Engineer: The target is 14-3-3 protein eta: MGDREQLLQRARLAEQAERYDDMASAMKAVTELNEPLSNEDRNLLSVAYKNVVGARRSSWRVISSIEQKTMADGNEKKLEKVKAYREKIEKELETVCNDVLSLLDKFLIKNCNDFQYESKVFYLKMKGDYYRYLAEVASGEKKNSVVEASEAAYKEAFEISKEQMQPTHPIRLGLALNFSVFYYEIQNAPEQACLLAKQAFDDAIAELDTLNEDSYKDSTLIMQLLRDNLTLWTSDQQDEEAGEGN

The starting nanobody is: QVQLVETGGGLVQTGGSLRLSCKASGRTYRIYAEGWFRQAPGKERDFVAKIERLLGTKTYADSVKGRFTISRDNASNMVYLLMNNLKPEDTAVYYCAAEVITLEFGDPLPELEYWGQGTQVTVSS

Computed backbone of the complex, before any changes:
Amino acid sequence: MGDREQLLQRARLAEQAERYDDMASAMKAVTELNEPLSNEDRNLLSVAYKNVVGARRSSWRVISSIEQKTMADGNEKKLEKVKAYREKIEKELETVCNDVLSLLDKFLIKNCNDFQYESKVFYLKMKGDYYRYLAEVASGEKKNSVVEASEAAYKEAFEISKEQMQPTHPIRLGLALNFSVFYYEIQNAPEQACLLAKQAFDDAIAELDTLNEDSYKDSTLIMQLLRDNLTLWTSDQQDEEAGEGN
Amino acid sequence: QVQLVETGGGLVQTGGSLRLSCKASGRTYRIYAEGWFRQAPGKERDFVAKIERLLGTKTYADSVKGRFTISRDNASNMVYLLMNNLKPEDTAVYYCAAEVITLEFGDPLPELEYWGQGTQVTVSS
Repeated sequence: MGDREQLLQRARLAEQAERYDDMASAMKAVTELNEPLSNEDRNLLSVAYKNVVGARRSSWRVISSIEQKTMADGNEKKLEKVKAYREKIEKELETVCNDVLSLLDKFLIKNCNDFQYESKVFYLKMKGDYYRYLAEVASGEKKNSVVEASEAAYKEAFEISKEQMQPTHPIRLGLALNFSVFYYEIQNAPEQACLLAKQAFDDAIAELDTLNEDSYKDSTLIMQLLRDNLTLWTSDQQDEEAGEGN
Repeated sequence: QVQLVETGGGLVQTGGSLRLSCKASGRTYRIYAEGWFRQAPGKERDFVAKIERLLGTKTYADSVKGRFTISRDNASNMVYLLMNNLKPEDTAVYYCAAEVITLEFGDPLPELEYWGQGTQVTVSS
């Protein structure tokens, strides 16, 4: 069994054992071999890093909530410790995101040819996503930089998806969903978020006959998420401090 | 969490009709589909009918096709099962169920299923 196949086997075992850091390390090593990823291998890479970064994002949200409460309570000694722990989580999150972004730029996006538009849209969406995660925790000039990078990646993916994919394609729909969330949550641009989500939803509704049986549930699930976000976001425009669905 | 409450069960004669109702309530979760299952004594819980929220797509078990109709009232957040031409073999506890989409960090998670307490339907000879 070659080195590549051993790494893939390790990734699958790590997934079954719910050891996502190990899974991500294995799939990083597979990607760095600079050989094309099959759709199955692409999904393993995506699942691994989604879980690794997701754990850090969840922890960050918990510690940030504790930080806000601690500030309200006026406990200055505890607040110093809570801030230090939040910063530790932020550094871990940044490391994970930068690992993914490096793999995308050096191997995955770089190696897509003109006919691999589905993979290219997938990877560019992923680039937008991981810059968005950086933007969630960044401040100042660093935030401006990652926000700009996130938007650029999403826009490029969006243009390709509109030219090359049917409006009911789950990757195109998922891109529209995440790009609309970027406008709503990161750019504080609810009108642009709603417009993008509504257009993606309406385009898919107009071409329902293009739904593929193999992806029907994935596509209709994302379409429902787009509609649900629109409903939530239009009611929240009256209350600018209301929480966001997603 | 989603709460489901069934009403409309009871005793009915063979050939009769009955309408079950299911009211969904709750917060933070998104319902993808609602449906009905039934369980006769000593048997497994069987699928009866489902309606998807987005497109209104309806699916029926073969044993009830043509006799049962599922419908949804969007305004009242109610799902109905109209059961016509009832037979003794339709006797069962009928459960309302919902498939719910959950999101974590803006990404979909595996669907969760929620169930009502059930309502008894008895079809007499």

Analyst: All the structures and binding effects discussed here come from computation, not from measurement.

Engineer: Numbering each chain sequentially, what does p.Pro110Asp in the binder's CDR3 do?

Analyst: Predicted affinity decreases. Pro110 has no stable contact with the target, and the aspartate mutant cannot be placed reliably, so contacts don't explain the loss. Proline restricts the backbone and may help shape the loop. It stays.

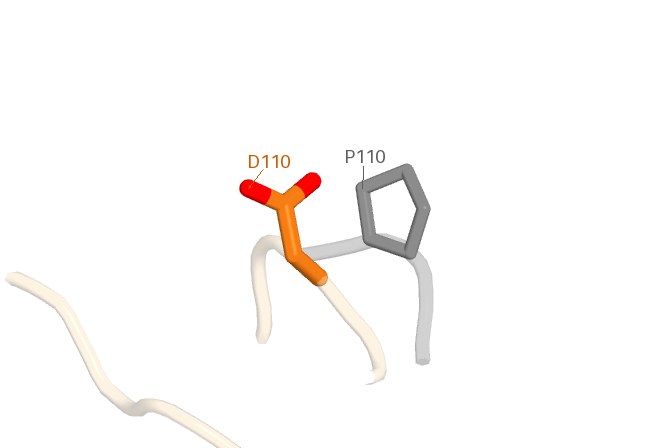
Close-up of p.Pro110Asp, with the old side chain gray and the new one orange; target residues, blue in close-ups, are too distant to appear here. The close-ups each come from a single predicted structure, whose polar contacts are dashed; only those that persist from model to model count as bonds in the text.

Engineer: What about p.Glu52Phe, in CDR2?

Analyst: That mutant is a poorer predicted binder, so glutamate remains. Glu52 hydrogen-bonds to the target's Tyr216 and rests against it, whereas phenylalanine finds no lasting partner. Its ring cannot replace the carboxylate as a hydrogen-bond acceptor, which probably accounts for the cost.

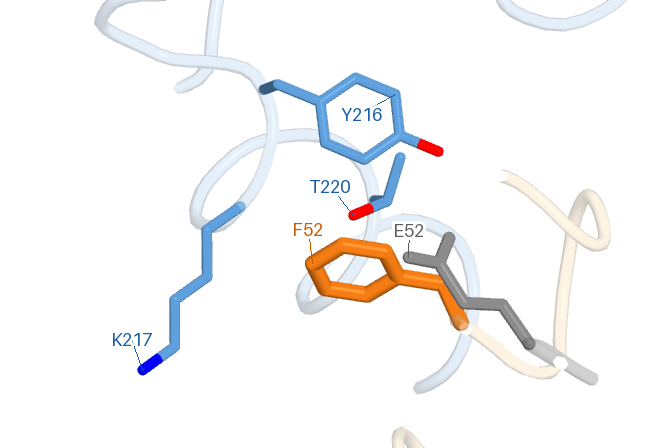
The p.Glu52Phe mutation beside target Tyr216, Lys217 and Thr220.

Engineer: And p.Leu54Tyr, in the same loop?

Analyst: It is predicted to diminish binding greatly. Leu54 nestles among the target's Phe201, Thr220, Met223 and Arg227, all on helices. With tyrosine, no dependable binding arrangement emerges. A long, rigid side chain with a polar tip may not fit where the compact leucine does.

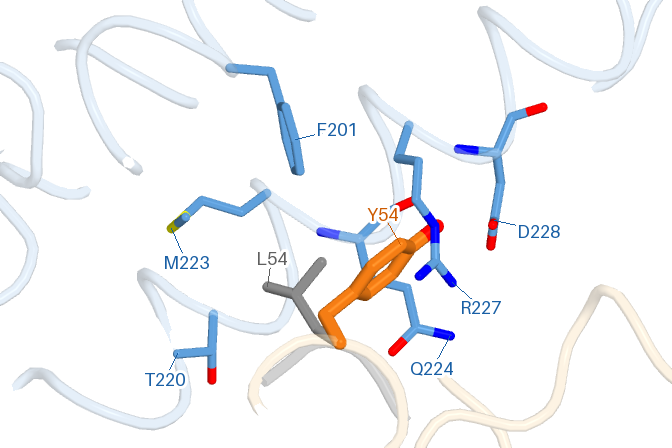
The p.Leu54Tyr mutant laid onto the earlier design's pose, with target Phe201, Thr220, Met223 and Arg227.

Engineer: How does p.Glu52Leu fare?

Analyst: Predicted affinity decreases sharply. The mutant's position on the target is uncertain, so its contacts can't be described. Leucine is roughly glutamate's size but cannot make its hydrogen bond to target Tyr216, suggesting that filling the space is not enough.

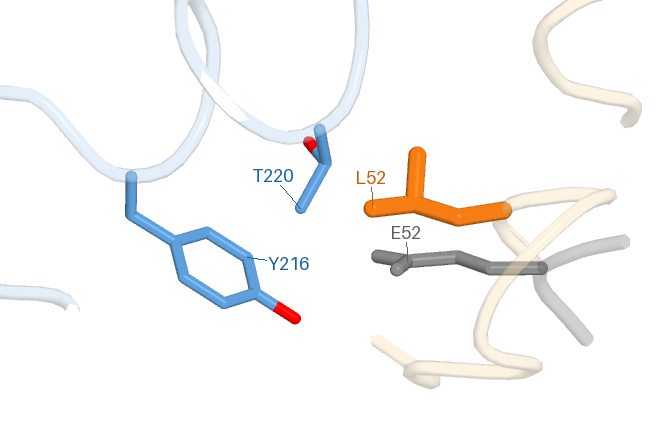
The p.Glu52Leu mutation with target Tyr216 and Thr220.

Engineer: What happens with p.Glu99Gly, in CDR3?

Analyst: It is a much poorer predicted binder. Glu99 forms a salt bridge with the target's Lys217, and the glycine mutant yields no trustworthy complex. Glycine both removes the charge and loosens the backbone, and either could contribute.

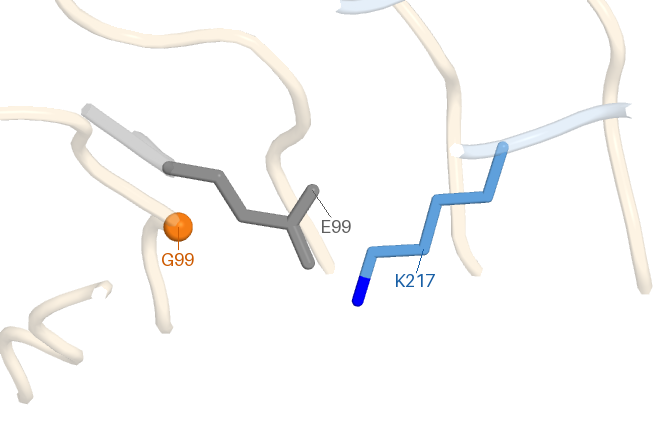
The p.Glu99Gly mutation near target Lys217.

Engineer: Back in CDR2, what is the effect of p.Leu54Gln?

Analyst: A large decrease in predicted affinity, so the starting sequence is still the working design. The mutant has no well-defined placement. Leucine's partners include the target's nonpolar Phe201 and Met223, and burying a polar amide against them would likely be costly.

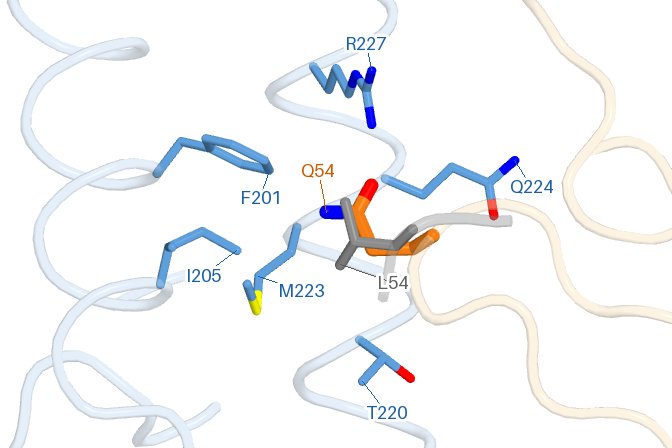
The p.Leu54Gln mutation among target Phe201, Ile205, Thr220, Met223, Gln224 and Arg227.

Engineer: What about p.Thr57Lys, also in CDR2?

Analyst: This mutant is a better predicted binder and becomes the working design. Thr57 hydrogen-bonds to the target's Tyr216, while lysine lies against that residue instead. The binder's Leu54 also picks up contact with target Gln224. Lysine's long hydrocarbon stem may suit the aromatic ring well enough to outweigh the lost hydrogen bond.

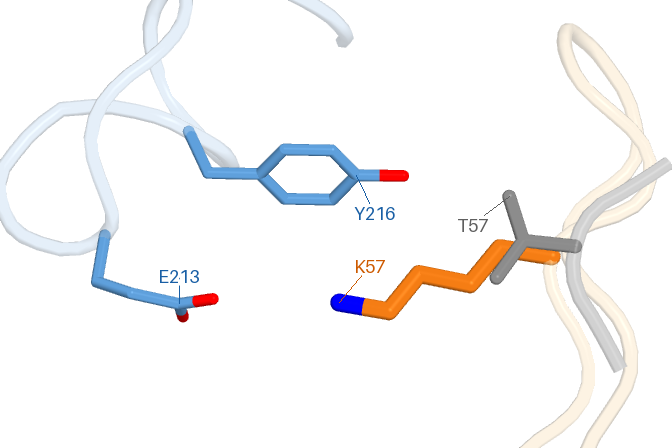
The p.Thr57Lys mutation with target Glu213 and Tyr216.

Engineer: On that background, what does p.Tyr32Gln in CDR1 do?

Analyst: It is predicted to diminish binding severely. In the working design, Tyr32 presses against the target's Lys217 and Thr220 and hydrogen-bonds to Thr220. The mutant can't be positioned with confidence. Glutamine can form hydrogen bonds too, but it probably lacks the reach and broad surface needed here.

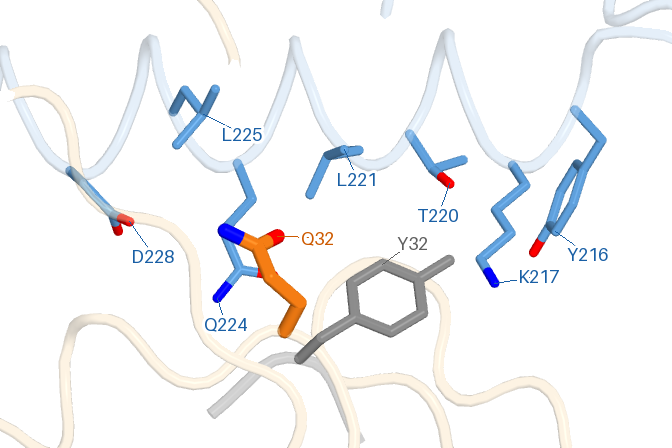
The p.Tyr32Gln mutation with nearby target residues, including Lys217, Thr220 and Leu221.

Engineer: And p.Lys58Thr, in CDR2?

Analyst: Predicted affinity is essentially unchanged, and the working design keeps Lys58. Neither lysine nor threonine consistently touches the target, which fits the neutral result. The binder's Tyr32 loses its packing against target Thr220, apparently at little cost.

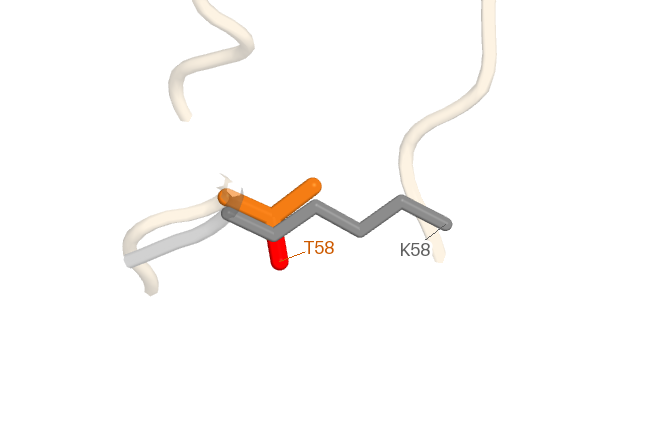
The p.Lys58Thr mutation, with no target residue near enough to show.

Engineer: How does p.Tyr32Gly compare with the working design?

Analyst: It is a far poorer predicted binder, with no reliable bound arrangement. Glycine removes the whole side chain that meets target Lys217 and Thr220. Together with the glutamine result, this suggests that tyrosine's ring, its hydroxyl or both matter, though neither mutant separates the two.

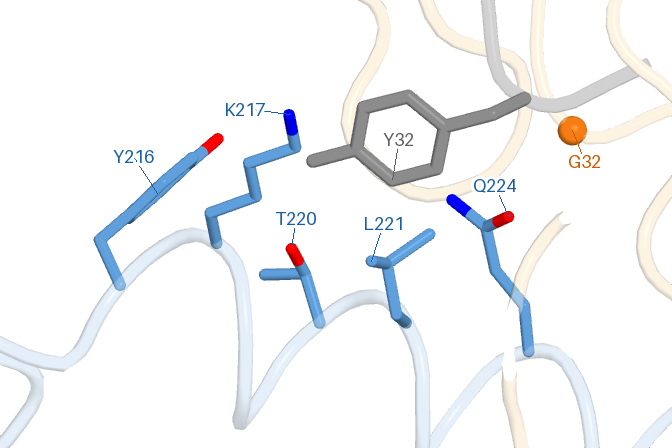
The p.Tyr32Gly mutation beside target Tyr216, Lys217, Thr220, Leu221 and Gln224.

Engineer: What comes of p.Leu54Phe?

Analyst: Predicted affinity decreases steeply. Leucine now touches target Phe201, Thr220, Met223, Gln224 and Arg227, while the phenylalanine mutant has no convincing fit. Phenylalanine is nonpolar, so hydrophobicity alone seems insufficient. With tyrosine and glutamine also strongly disfavored, the site appears to select for both leucine's shape and its nonpolar character.

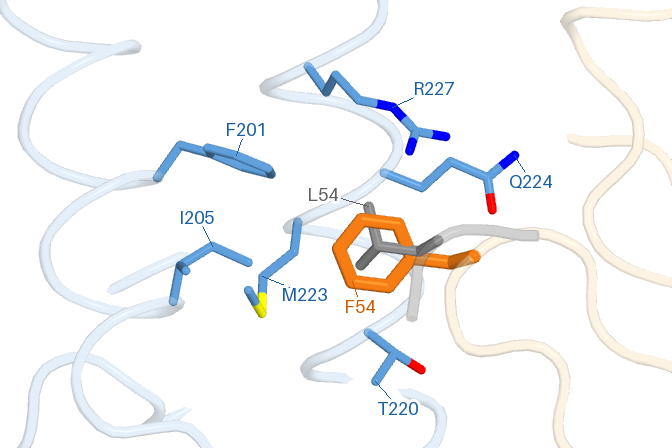
The p.Leu54Phe mutation among target Phe201, Ile205, Thr220, Met223, Gln224 and Arg227.

Engineer: What does p.Tyr29Leu in CDR1 do?

Analyst: It is predicted to boost binding, and it joins Lys57 in the working design. Tyr29 only grazes the target's Gln224 and Asp228, whereas leucine settles against Asp228. The binder's neighboring Arg30 also regains a salt bridge to Asp228, present at the start but since lost. The smaller side chain may let this loop sit better against the helix, so part of the benefit could be indirect.

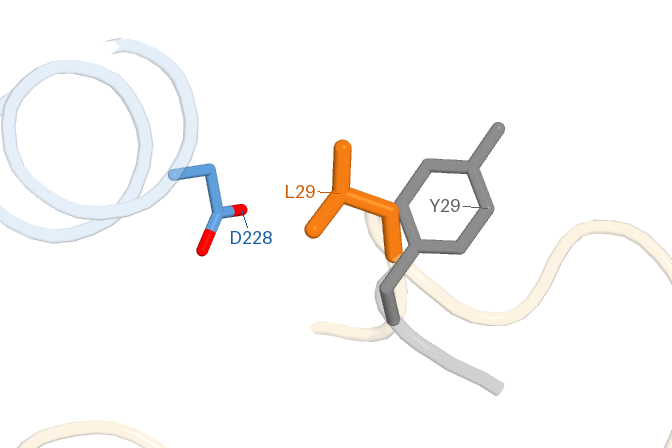
The p.Tyr29Leu mutation next to target Asp228.

Engineer: And p.Phe105Trp, in CDR3?

Analyst: Predicted affinity decreases, so Phe105 stays. In the working design, phenylalanine rests on the target's Gly54. Tryptophan instead lies against target Ser58 and Arg61 and makes a backbone hydrogen bond with Arg57. Those contacts look reasonable and don't explain the decrease, although the larger ring may be harder to accommodate near Gly54.

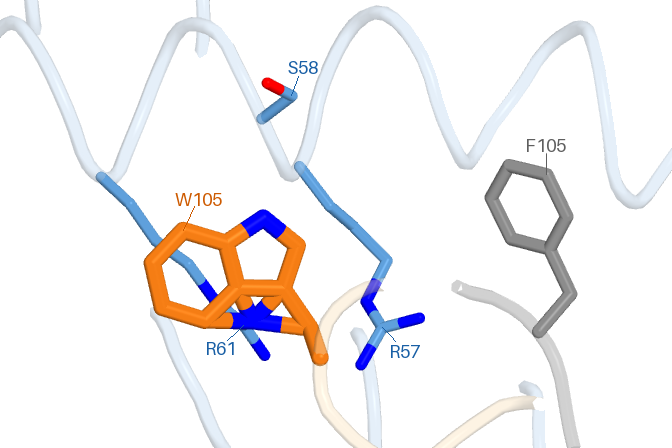
The p.Phe105Trp mutation, with the old binder laid onto the new pose, beside target Arg57, Ser58 and Arg61.

Engineer: How does p.Glu52Tyr fare?

Analyst: This is a much poorer predicted binder. Glutamate's hydrogen bond and packing with target Tyr216 disappear, and tyrosine makes no persistent contact in their place. Elsewhere, the binder's Tyr32 stops packing against target Thr220, and its Glu99 loses the salt bridge to Lys217. Phenylalanine, leucine and tyrosine all lack the carboxylate, which may help hold this part of the interface in register.

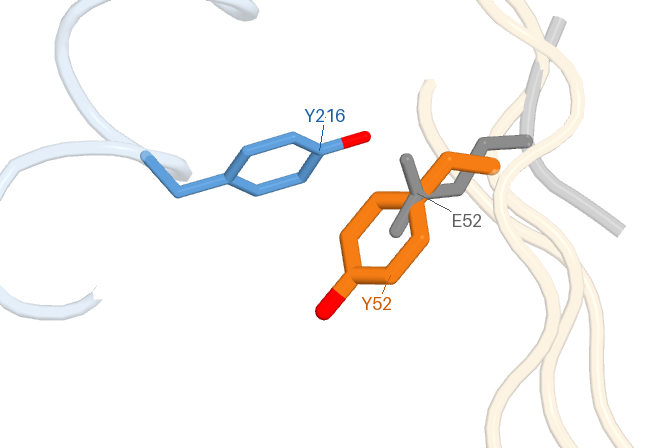
The p.Glu52Tyr mutation beside target Tyr216.

Engineer: What about p.Arg30Val, in CDR1?

Analyst: The mutation is predicted to diminish binding and is not kept. Arg30 forms a salt bridge with the target's Asp228, while valine merely brushes Gln224 and Asp228. A short, uncharged side chain cannot reproduce that pairing, which is the likely reason.

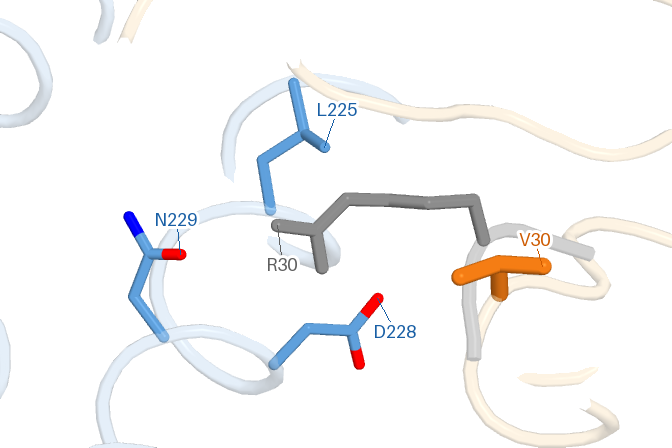
The p.Arg30Val mutation with target Leu225, Asp228 and Asn229.

Engineer: Which design is best overall?

Analyst: The one carrying p.Tyr29Leu and p.Thr57Lys. It is a far better predicted binder than the starting nanobody, though confidence in its modelled interface is moderate.

Its sequence is: QVQLVETGGGLVQTGGSLRLSCKASGRTLRIYAEGWFRQAPGKERDFVAKIERLLGKKTYADSVKGRFTISRDNASNMVYLLMNNLKPEDTAVYYCAAEVITLEFGDPLPELEYWGQGTQVTVSS

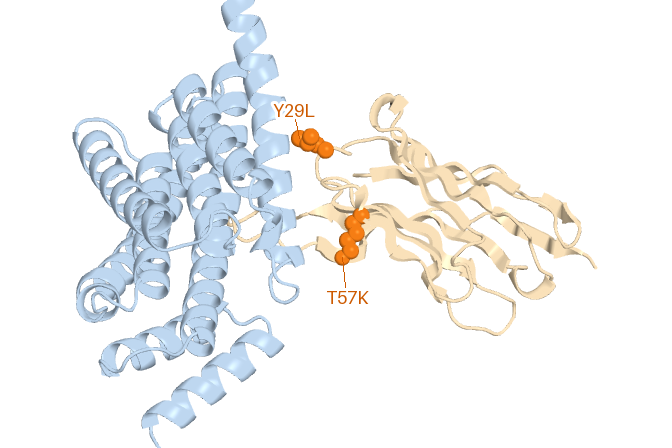
The whole final complex, with the target pale blue, the binder pale orange and the side chains that differ from the start as orange spheres.

Engineer: So what does this target want from a binder?

Analyst: The predictions favor a mix of polar pairing and closely fitted packing along the target's helical stretch from Tyr216 to Asp228. In CDR2, that means glutamate at 52 to hydrogen-bond to Tyr216, lysine's long side chain at 57 to lie against it, and leucine at 54 for the patch around Phe201 and Met223. In CDR1, they favor tyrosine at 32 against target Lys217, Thr220 and Leu221, with leucine at 29 and a positive arginine at 30 meeting Asp228. In CDR3, they favor an acidic residue at 99 for target Lys217, phenylalanine over tryptophan at 105, and proline over aspartate at 110.

Other modelled contacts remain untested by mutation. The binder's Ile101, Leu103 and Pro108 gather on target Leu225, its Leu55 meets Leu208, its Asp107 touches Lys50, and its Ile31 makes a backbone hydrogen bond with Gln224.

The changes to avoid, according to the predictions, are aromatic or polar replacements for Leu54, shrinking Tyr32, and removing the charged side chains at binder positions 30, 52 and 99.